# Substitutions in a nanobody against a mannose-6-phosphate isomerase type II C-terminal domain

The target is a mannose-6-phosphate isomerase type II C-terminal domain-containing protein. Its site spans strands and loops that mix hydrophobic and charged side chains.

Target sequence: MNVDSNEKVDRPWGYYINLYGDNNSGYRVKKIVVNVKGKLSLQSHDHRVEHWIIVKGEGRVIVGENCFSVGKGIHIYIPKKALHRIENIGEEDLELIETQIGDYLGEDDIIRYEDIYNRI

Starting binder, a nanobody of 121 residues: QVQLQESGGGVVGPGGSLRLACAFSGRTISTFLMAWFRQTPGEERDFVAAISRSGRKTSYGDFVEGRFTITRDNAKNTVNLQMNFLKPEDTADYYCAALDLSPPGPSSWYWGQGTQVTVSS

Predicted starting complex, target first:
Amino acid sequence: MNVDSNEKVDRPWGYYINLYGDNNSGYRVKKIVVNVKGKLSLQSHDHRVEHWIIVKGEGRVIVGENCFSVGKGIHIYIPKKALHRIENIGEEDLELIETQIGDYLGEDDIIRYEDIYNRI
Amino acid sequence: QVQLQESGGGVVGPGGSLRLACAFSGRTISTFLMAWFRQTPGEERDFVAAISRSGRKTSYGDFVEGRFTITRDNAKNTVNLQMNFLKPEDTADYYCAALDLSPPGPSSWYWGQGTQVTVSS
């Protein structure tokens, strides 16, 4: 298996680590850590689906038309093109495992609609 | 307080066009992502289109295939959906939706009441 490095990628809301997979394998696994009060950009992807499993903390999720709270052990499915975001609403780091599956997993397959950290 | 009012729905033949409008009130539209969804009875809502606060980023559901265009006018507090080359499968209730992305607090969707679009021969 060809994996990206396990190097930590820092972001204003926290960080992620690429764990397994790449565009050639048709999947990619990341660990995502979101600081208290952190939130990811509201985004969508044209060519992949995502599965999120919450492993620590409390979050609020937007997926398509739905907004709901999640905690440890909850699975979230994100279809292609669905608007999605996760926000830490708890008092500790929010940690999740993200599995991306699709025919194209390039980092340019992203539409960022909103980013409270002004990256767009 | 935030209120969304759709208009422009109606009955049209296949291949026809309609322009849906959404009047936004209660706050300024400029802090909201705006979107259109549609729903047929007994089904979940389908994503139709979204437009960023500035209007510079748009996206569309797969079934749109270049036939619809979402636009916004922040000065007039409006969002429009131009719908061309309408097909019978486009028959649905169309909902304007606004996503509040302003801090503070968790984001949530605000919804209009919907406007019916019927495409029939």

Numbering is sequential along each chain and follows no antibody scheme. All structures and binding changes here are computed predictions, not experimental observations.

In the starting complex, binder Leu33 in CDR1 and Ser59 in CDR2 meet target Tyr113, while binder Arg53 and Asp62 form salt bridges with target Glu114 and Lys81, respectively. CDR3 covers a surface that includes target Leu42, Ile62 and Arg85, and framework side chains gather around target Glu65. Each variant carries substitutions in the binder and is compared with the reference, the best design so far, from which it is made.

## 1. Ser52→Phe and Lys57→Tyr

With Ser52→Phe and Lys57→Tyr, the predicted hold on the target loosens greatly. Both original CDR2 residues only graze the target, Ser52 at Tyr113 and Glu114, and Lys57 at Ile111 and Arg112. The variant has no reliable bound structure. The rings may be too bulky for this space, but their effects cannot be separated.

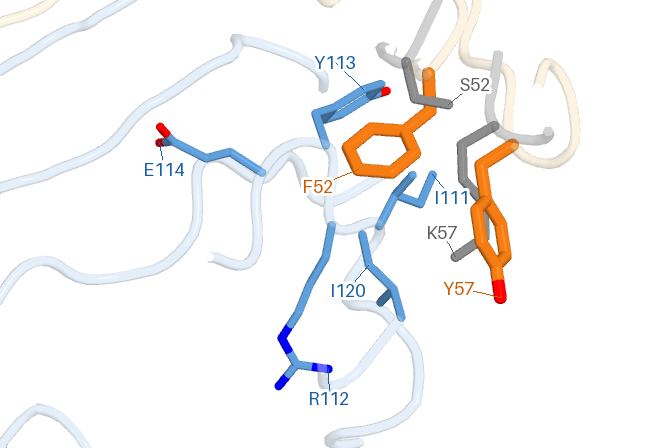
Ser52→Phe and Lys57→Tyr near target Ile111, Arg112, Tyr113 and Glu114, with old side chains gray, new ones orange and target residues blue. Here and below, any dashes link polar atoms that lie close in one sampled model; a bond that most other predictions lack is treated as absent in the text.

## 2. Ser59→Gly

Ser59→Gly appears highly beneficial to predicted binding. The serine lies against target Tyr113 and hydrogen-bonds to it, whereas glycine only brushes that residue and target Ile111. Elsewhere, binder Phe37 gains contact with target Gly64, and binder Phe47 and Ala50 with target Leu83.

Removing the side chain probably lets this face of the nanobody settle closer, trading a hydrogen bond for broader packing. The variant becomes the reference.

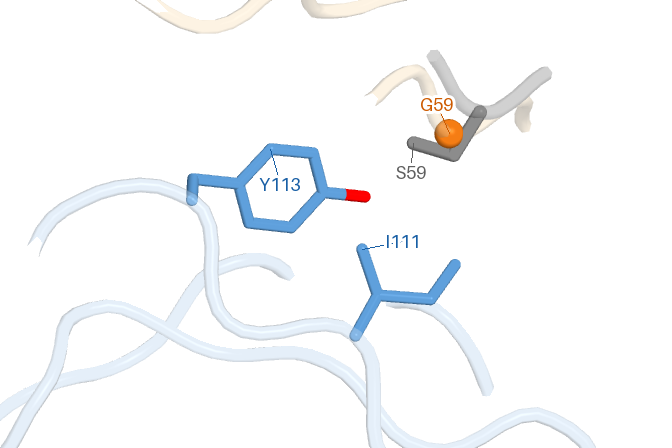
Ser59→Gly beside target Ile111 and Tyr113.

## 3. Leu101→Pro

With Leu101→Pro in CDR3, the binder is predicted to hold the target more firmly. Leucine touches target Leu42 and Glu114. Proline keeps only the latter contact, but its backbone now hydrogen-bonds to target Lys39 and Arg85. Binder Lys57 also comes to rest on target Tyr113.

Proline restricts the backbone and may present its carbonyl oxygen to these positively charged donors. It is carried forward alongside Gly59.

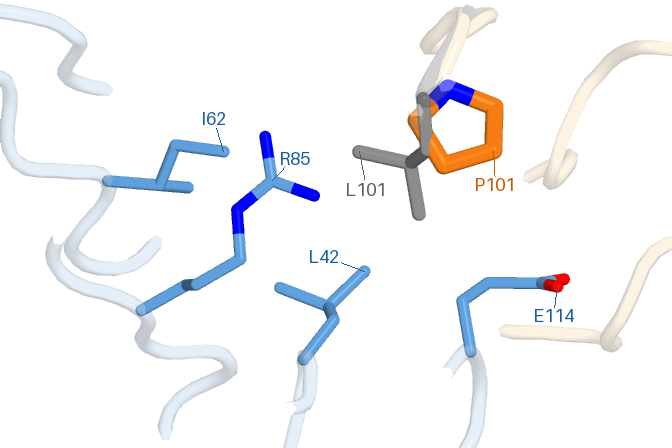
Leu101→Pro among target Leu42, Ile62, Arg85 and Glu114.

## 4. Leu33→Phe

Leu33→Phe seems to diminish predicted affinity. In the reference, this CDR1 leucine contacts target Leu42, Tyr113 and Glu114, and phenylalanine exchanges the last of these for target Leu83. Binder Lys57 leaves target Tyr113, and binder Pro101 loses its hydrogen bond to target Arg85. The larger ring may displace its neighbors, and Leu33 stays.

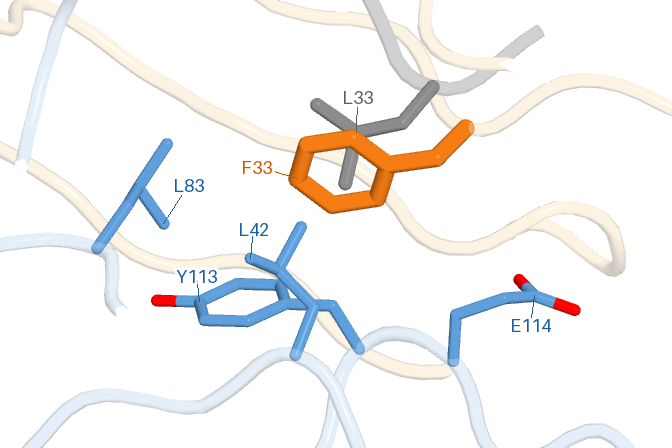
Leu33→Phe with target Leu42, Leu83, Tyr113 and Glu114.

## 5. Ala50→Pro

Once Ala50→Pro is introduced in CDR2, binding is expected to decrease relative to the reference. Alanine rests on target Leu83. Proline keeps that contact and adds target Tyr113, while binder Lys57 reaches target Ile111.

These gains do not explain the decline. Proline lacks a backbone NH and often fits poorly in a strand, so the cost may lie within the nanobody.

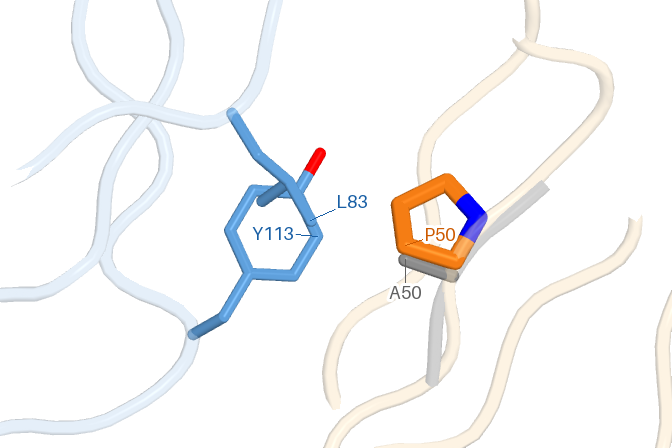
Ala50→Pro next to target Leu83 and Tyr113.

## 6. Ala50→Thr

Judged against the reference, Ala50→Thr confers essentially no change in predicted binding. Like proline, threonine touches target Tyr113 as well as Leu83. The position apparently has room for a slightly larger side chain, which supports a backbone explanation for the proline result. The added contact brings no evident benefit, and Ala50 is retained.

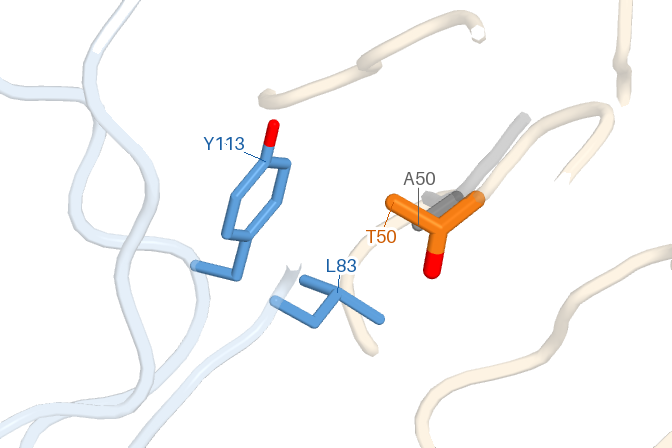
Ala50→Thr next to target Leu83 and Tyr113.

## 7. Leu99→Tyr and Pro101→Leu

With Leu99→Tyr and Pro101→Leu, both in CDR3, the modelled hold loosens sharply. Tyrosine preserves the contact of Leu99 with target Ile62 and adds packing and a hydrogen bond to target Arg85. Leu101 still touches target Glu114 but lacks proline's backbone bonds to target Lys39 and Arg85.

Binder Arg53 also loses its backbone bond to target Glu114, and binder Lys57 its contact with target Tyr113. Reversing the favorable proline substitution probably contributes, leaving the tyrosine's share uncertain. Neither substitution is kept.

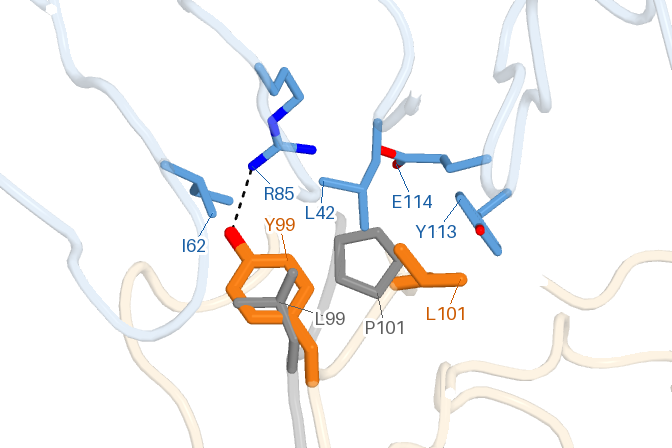
Leu99→Tyr and Pro101→Leu among target Leu42, Ile62, Arg85, Tyr113 and Glu114.

## 8. Ser52→Ile

Ser52→Ile appears severely detrimental to computed binding. Both the reference serine and the isoleucine lie against target Tyr113, but the adjacent binder Arg53 loses its salt bridge, backbone hydrogen bond and packing with target Glu114. A new hydrogen bond from binder Glu44 to target Asn66 does not make up the loss.

The branched side chain may push CDR2 out of position. A need for a small residue here would also fit variant 1.

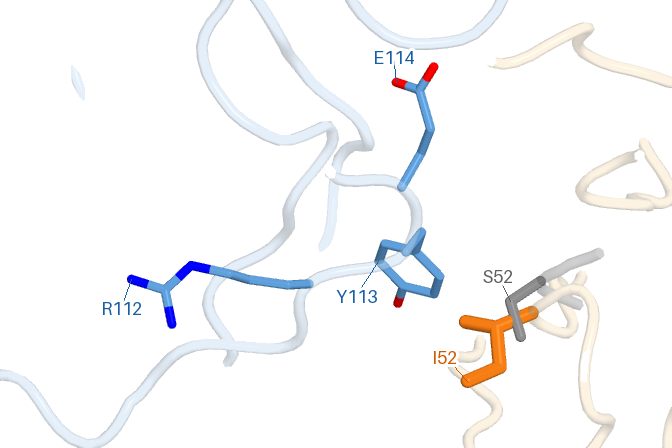
Ser52→Ile beside target Arg112, Tyr113 and Glu114.

## 9. Thr58→Val and Ser107→Thr

With Thr58→Val and Ser107→Thr, the binder is expected to grip the target more firmly. Position 58 in CDR2 makes only glancing contact with target Ile111 and Tyr113, before and after. In CDR3, Thr107 keeps serine's backbone bond to target Arg60 and its hydrogen bond to target Arg85, and adds packing against target Ile62. Binder Pro106 loses contact with target Arg60.

Threonine's extra methyl group is a plausible source of the gain, although neither substitution is tested alone. Both enter the reference.

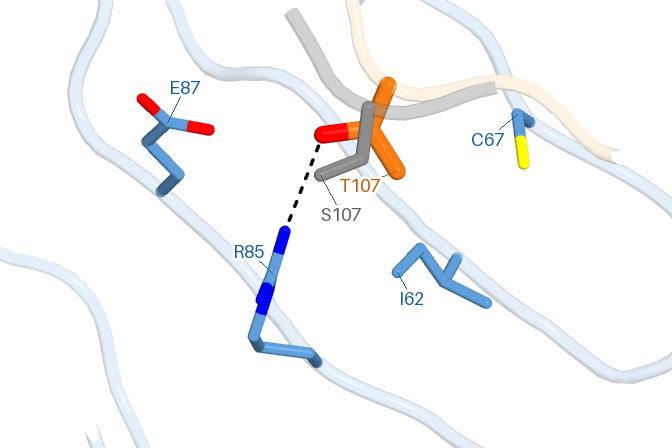
Ser107→Thr with target Ile62, Cys67, Arg85 and Glu87.

## 10. Lys57→Asp and Pro101→Leu

Lys57→Asp with Pro101→Leu seems to lower modelled affinity. The long lysine lies against target Tyr113, which the short aspartate hardly reaches. Binder Leu33 gains target Leu42, but binder Arg45 and Arg53 lose their backbone bonds to target Glu65 and Glu114, respectively.

Here Leu101 retains the backbone bonds to target Lys39 and Arg85, so those bonds do not strictly require proline. Either substitution could be responsible for the decline, and the reference stands.

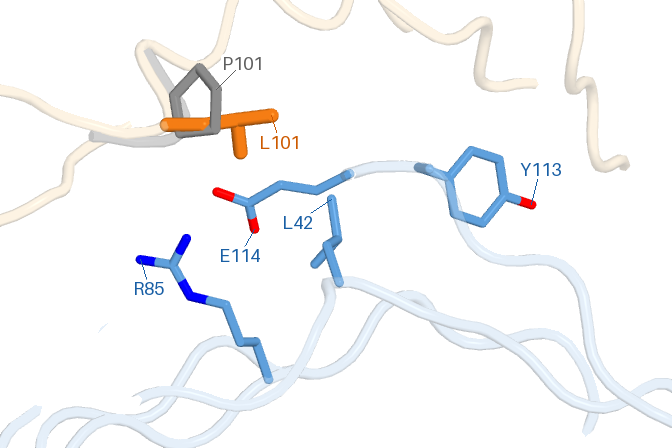
Pro101→Leu near target Leu42, Arg85, Tyr113 and Glu114.

## 11. Leu33→Gln and Arg53→Gln

Once Leu33→Gln and Arg53→Gln are combined, binding is expected to fall far below that of the reference. The model cannot place this variant on the target with confidence. One glutamine puts a polar amide where leucine met target Tyr113, and the other removes the positive charge that paired with target Glu114. Both are plausible costs, and neither is isolated.

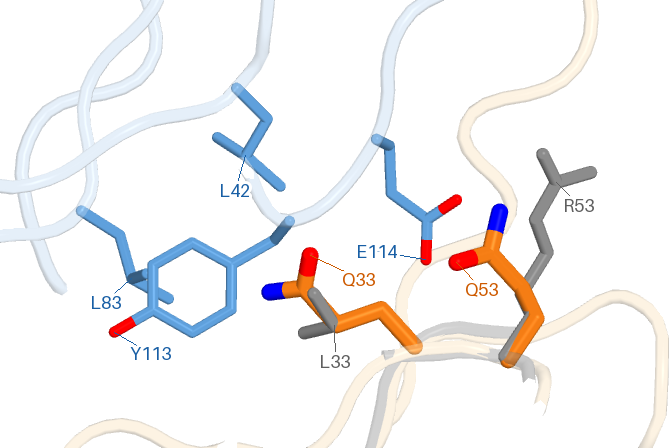
Leu33→Gln and Arg53→Gln, laid onto the reference pose, near target Leu42, Leu83, Tyr113 and Glu114.

## 12. Pro101→Leu and Thr107→Ser

Judged against the reference, Pro101→Leu with Thr107→Ser confers diminished predicted binding. The pair restores the starting CDR3. Leu101 gains target Leu42 but gives up the backbone bonds to target Lys39 and Arg85. Ser107 still bonds to target Arg85, yet loses the packing on target Ile62 and the backbone bond to target Arg60.

Since Val58 is still present, the result supports the value of Pro101 and Thr107 as a pair. Both stay.

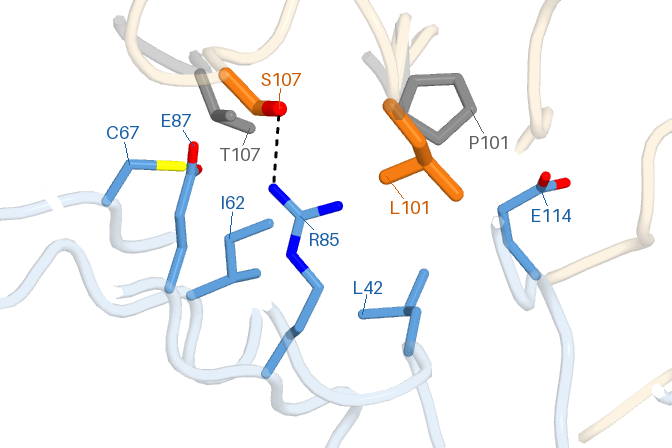
Pro101→Leu and Thr107→Ser among target Leu42, Ile62, Arg85, Glu87 and Glu114.

## 13. Leu33→Met and Thr107→Tyr

With Leu33→Met and Thr107→Tyr, the computed hold becomes much looser. Methionine keeps leucine's contact with target Tyr113 and extends to target Leu42, Leu83 and Glu114. Tyrosine lies against target Lys39, Ile62 and Arg85 and hydrogen-bonds to that lysine, but threonine's bonds to target Arg60 and Arg85 are gone.

Binder Pro101 also loses its backbone bonds to target Lys39 and Arg85. The tyrosine may compete for these partners, though a cost from methionine cannot be excluded.

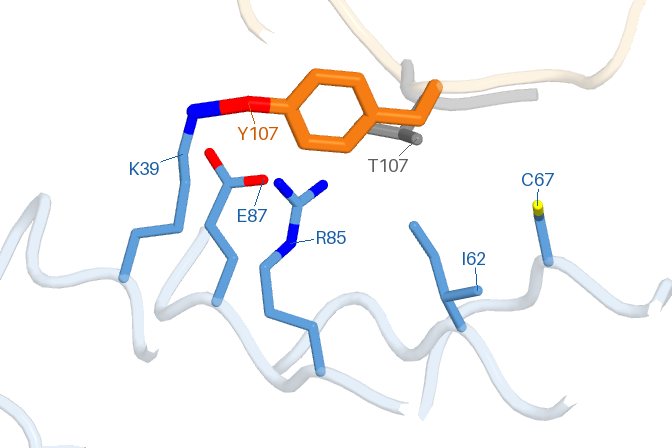
Thr107→Tyr with target Lys39, Ile62, Cys67, Arg85 and Glu87.

## 14. Leu33→Ala

Leu33→Ala appears detrimental to predicted binding. Alanine still touches target Tyr113 and also meets target Glu114, but binder Arg53 loses its salt bridge and backbone bond to that glutamate. New contacts from binder Leu99 to target Leu42 and from binder Thr107 to target Glu87 do not compensate.

Together with the phenylalanine result, this suggests that leucine acts as a spacer whose size keeps neighboring polar contacts aligned.

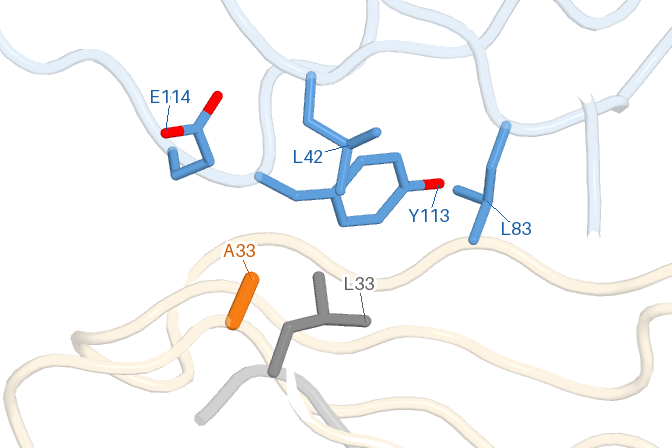
Leu33→Ala beside target Leu42, Leu83, Tyr113 and Glu114.

## 15. Pro101→Tyr and Trp109→Arg

With Pro101→Tyr and Trp109→Arg in CDR3, the binder is predicted to hold the target far less firmly. No dependable complex emerges. In the reference, Trp109 hydrogen-bonds to the backbone of target Gly64 and lies against target Glu65 and Leu83, while Pro101 bonds to target Lys39 and Arg85.

Arginine may be a poor replacement for the broad indole surface, even beside a glutamate, and tyrosine removes proline's restraint on the loop. Their separate costs are unknown.

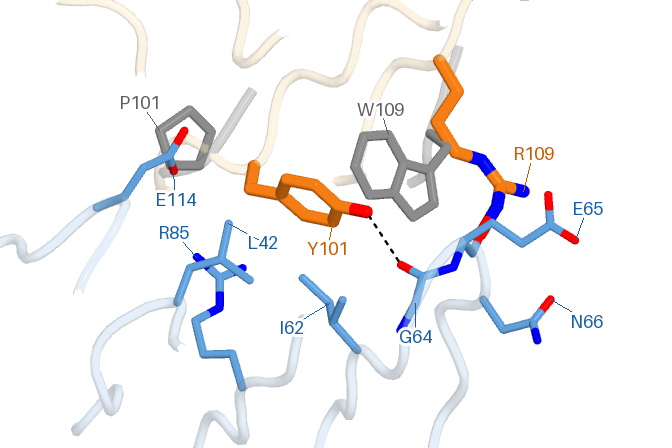
Pro101→Tyr and Trp109→Arg near target Leu42, Ile62, Gly64, Glu65, Arg85 and Glu114.

## 16. Leu33→Asp

Leu33→Asp seems to reduce computed affinity drastically. The variant has no trustworthy bound arrangement, so any explanation rests on the reference. Aspartate would replace leucine's nonpolar contact on target Tyr113 with a negative charge close to target Glu114. Burying a charge near a like charge is probably costly, and leucine remains.

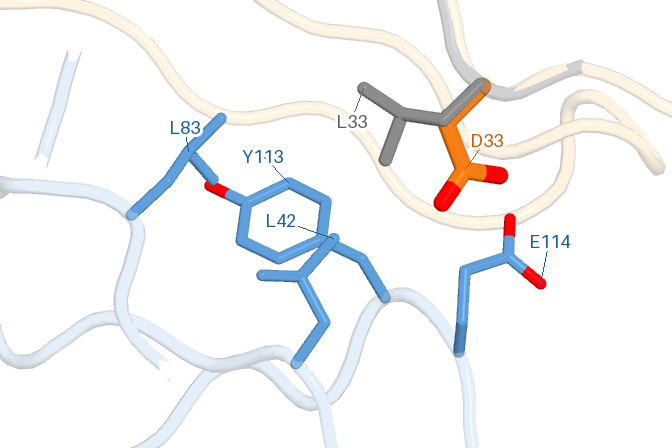
Leu33→Asp, laid onto the reference pose, with target Leu42, Leu83, Tyr113 and Glu114.

## 17. Leu33→Ile and Leu99→Phe

Once Leu33→Ile and Leu99→Phe are in place, binding is expected to decrease relative to the reference. Isoleucine adds target Leu42 and Glu114 to the existing Tyr113 contact, and phenylalanine adds target Leu42 and Arg85 to the Ile62 contact.

However, binder Arg53 loses its backbone bond to target Glu114, and binder Lys57 leaves target Tyr113. Wider hydrophobic contact may come at the expense of the CDR2 fit, through either substitution or both. Neither is kept.

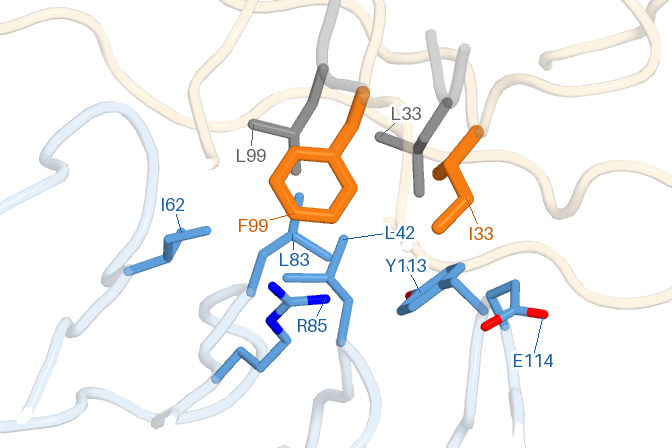
Leu33→Ile and Leu99→Phe among target Leu42, Ile62, Leu83, Arg85, Tyr113 and Glu114.

## 18. Gly59→Asp

Judged against the reference, Gly59→Asp confers greatly diminished predicted binding. Glycine only skims target Ile111 and Tyr113, and with aspartate the model finds no convincing placement for the binder. As serine also does much worse than glycine, lack of room is a likely cause, perhaps compounded by burying a charge.

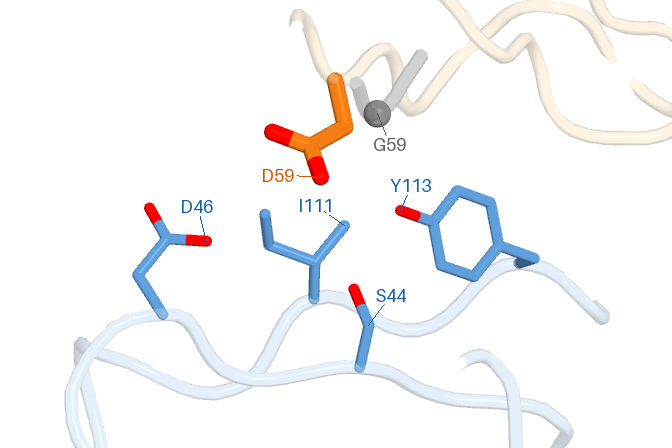
Gly59→Asp near target Ser44, Asp46, Ile111 and Tyr113.

## The final design

The best design is variant 9, which carries Thr58→Val, Ser59→Gly, Leu101→Pro and Ser107→Thr. Its predicted binding is far better than that of the starting nanobody, and its interface is modelled with confidence.

Final sequence: QVQLQESGGGVVGPGGSLRLACAFSGRTISTFLMAWFRQTPGEERDFVAAISRSGRKVGYGDFVEGRFTITRDNAKNTVNLQMNFLKPEDTADYYCAALDPSPPGPTSWYWGQGTQVTVSS

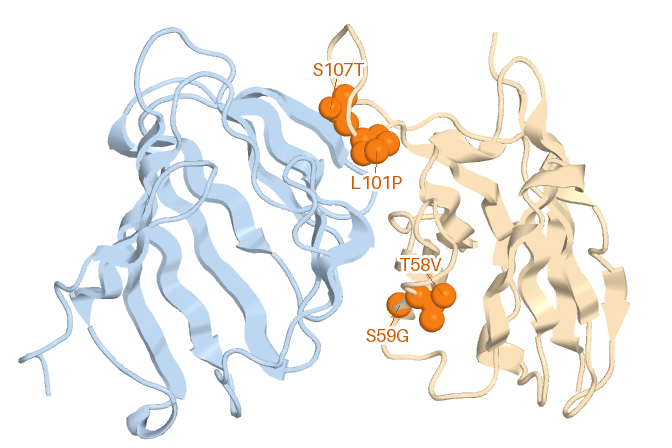
The whole final complex, with the target pale blue, the binder pale orange and side chains that differ from the start as orange spheres.

## What this target wants from a binder

Around target Tyr113 and Glu114, the predictions favor a close fit: glycine at binder position 59, a small residue such as serine at 52, and alanine or threonine at 50. Leucine is preferred at binder position 33, where every variant tried fares worse, though only phenylalanine, alanine and aspartate are tested alone. Binder Arg53 pairs with target Glu114, and losing part of that interaction repeatedly accompanies weaker predicted binding.

In CDR3, the predictions favor Pro101, with its backbone bonded to target Lys39 and Arg85. The best design also places the aliphatic Leu99 on target Ile62 and a small hydroxyl-bearing residue, Thr107, against target Ile62 and Arg85, although threonine's gain is seen only together with Val58.

Binder Phe37, Arg45, Trp109 and Trp111 surround target Glu65, binder Phe47 covers target Leu83, and binder Asp62 pairs with target Lys81. None is varied alone, so their importance is inferred from the modelled complex.

The predictions disfavor bulk at binder positions 52 and 59, negative charge at 33 and 59, and proline at 50. Aromatic rings at 99, 101 and 107 occur only in paired substitutions, all with weaker predicted binding. Added packing is favored when it leaves the hydrogen bonds to target Lys39, Arg85 and Glu114 in place, and even then it does not guarantee a gain.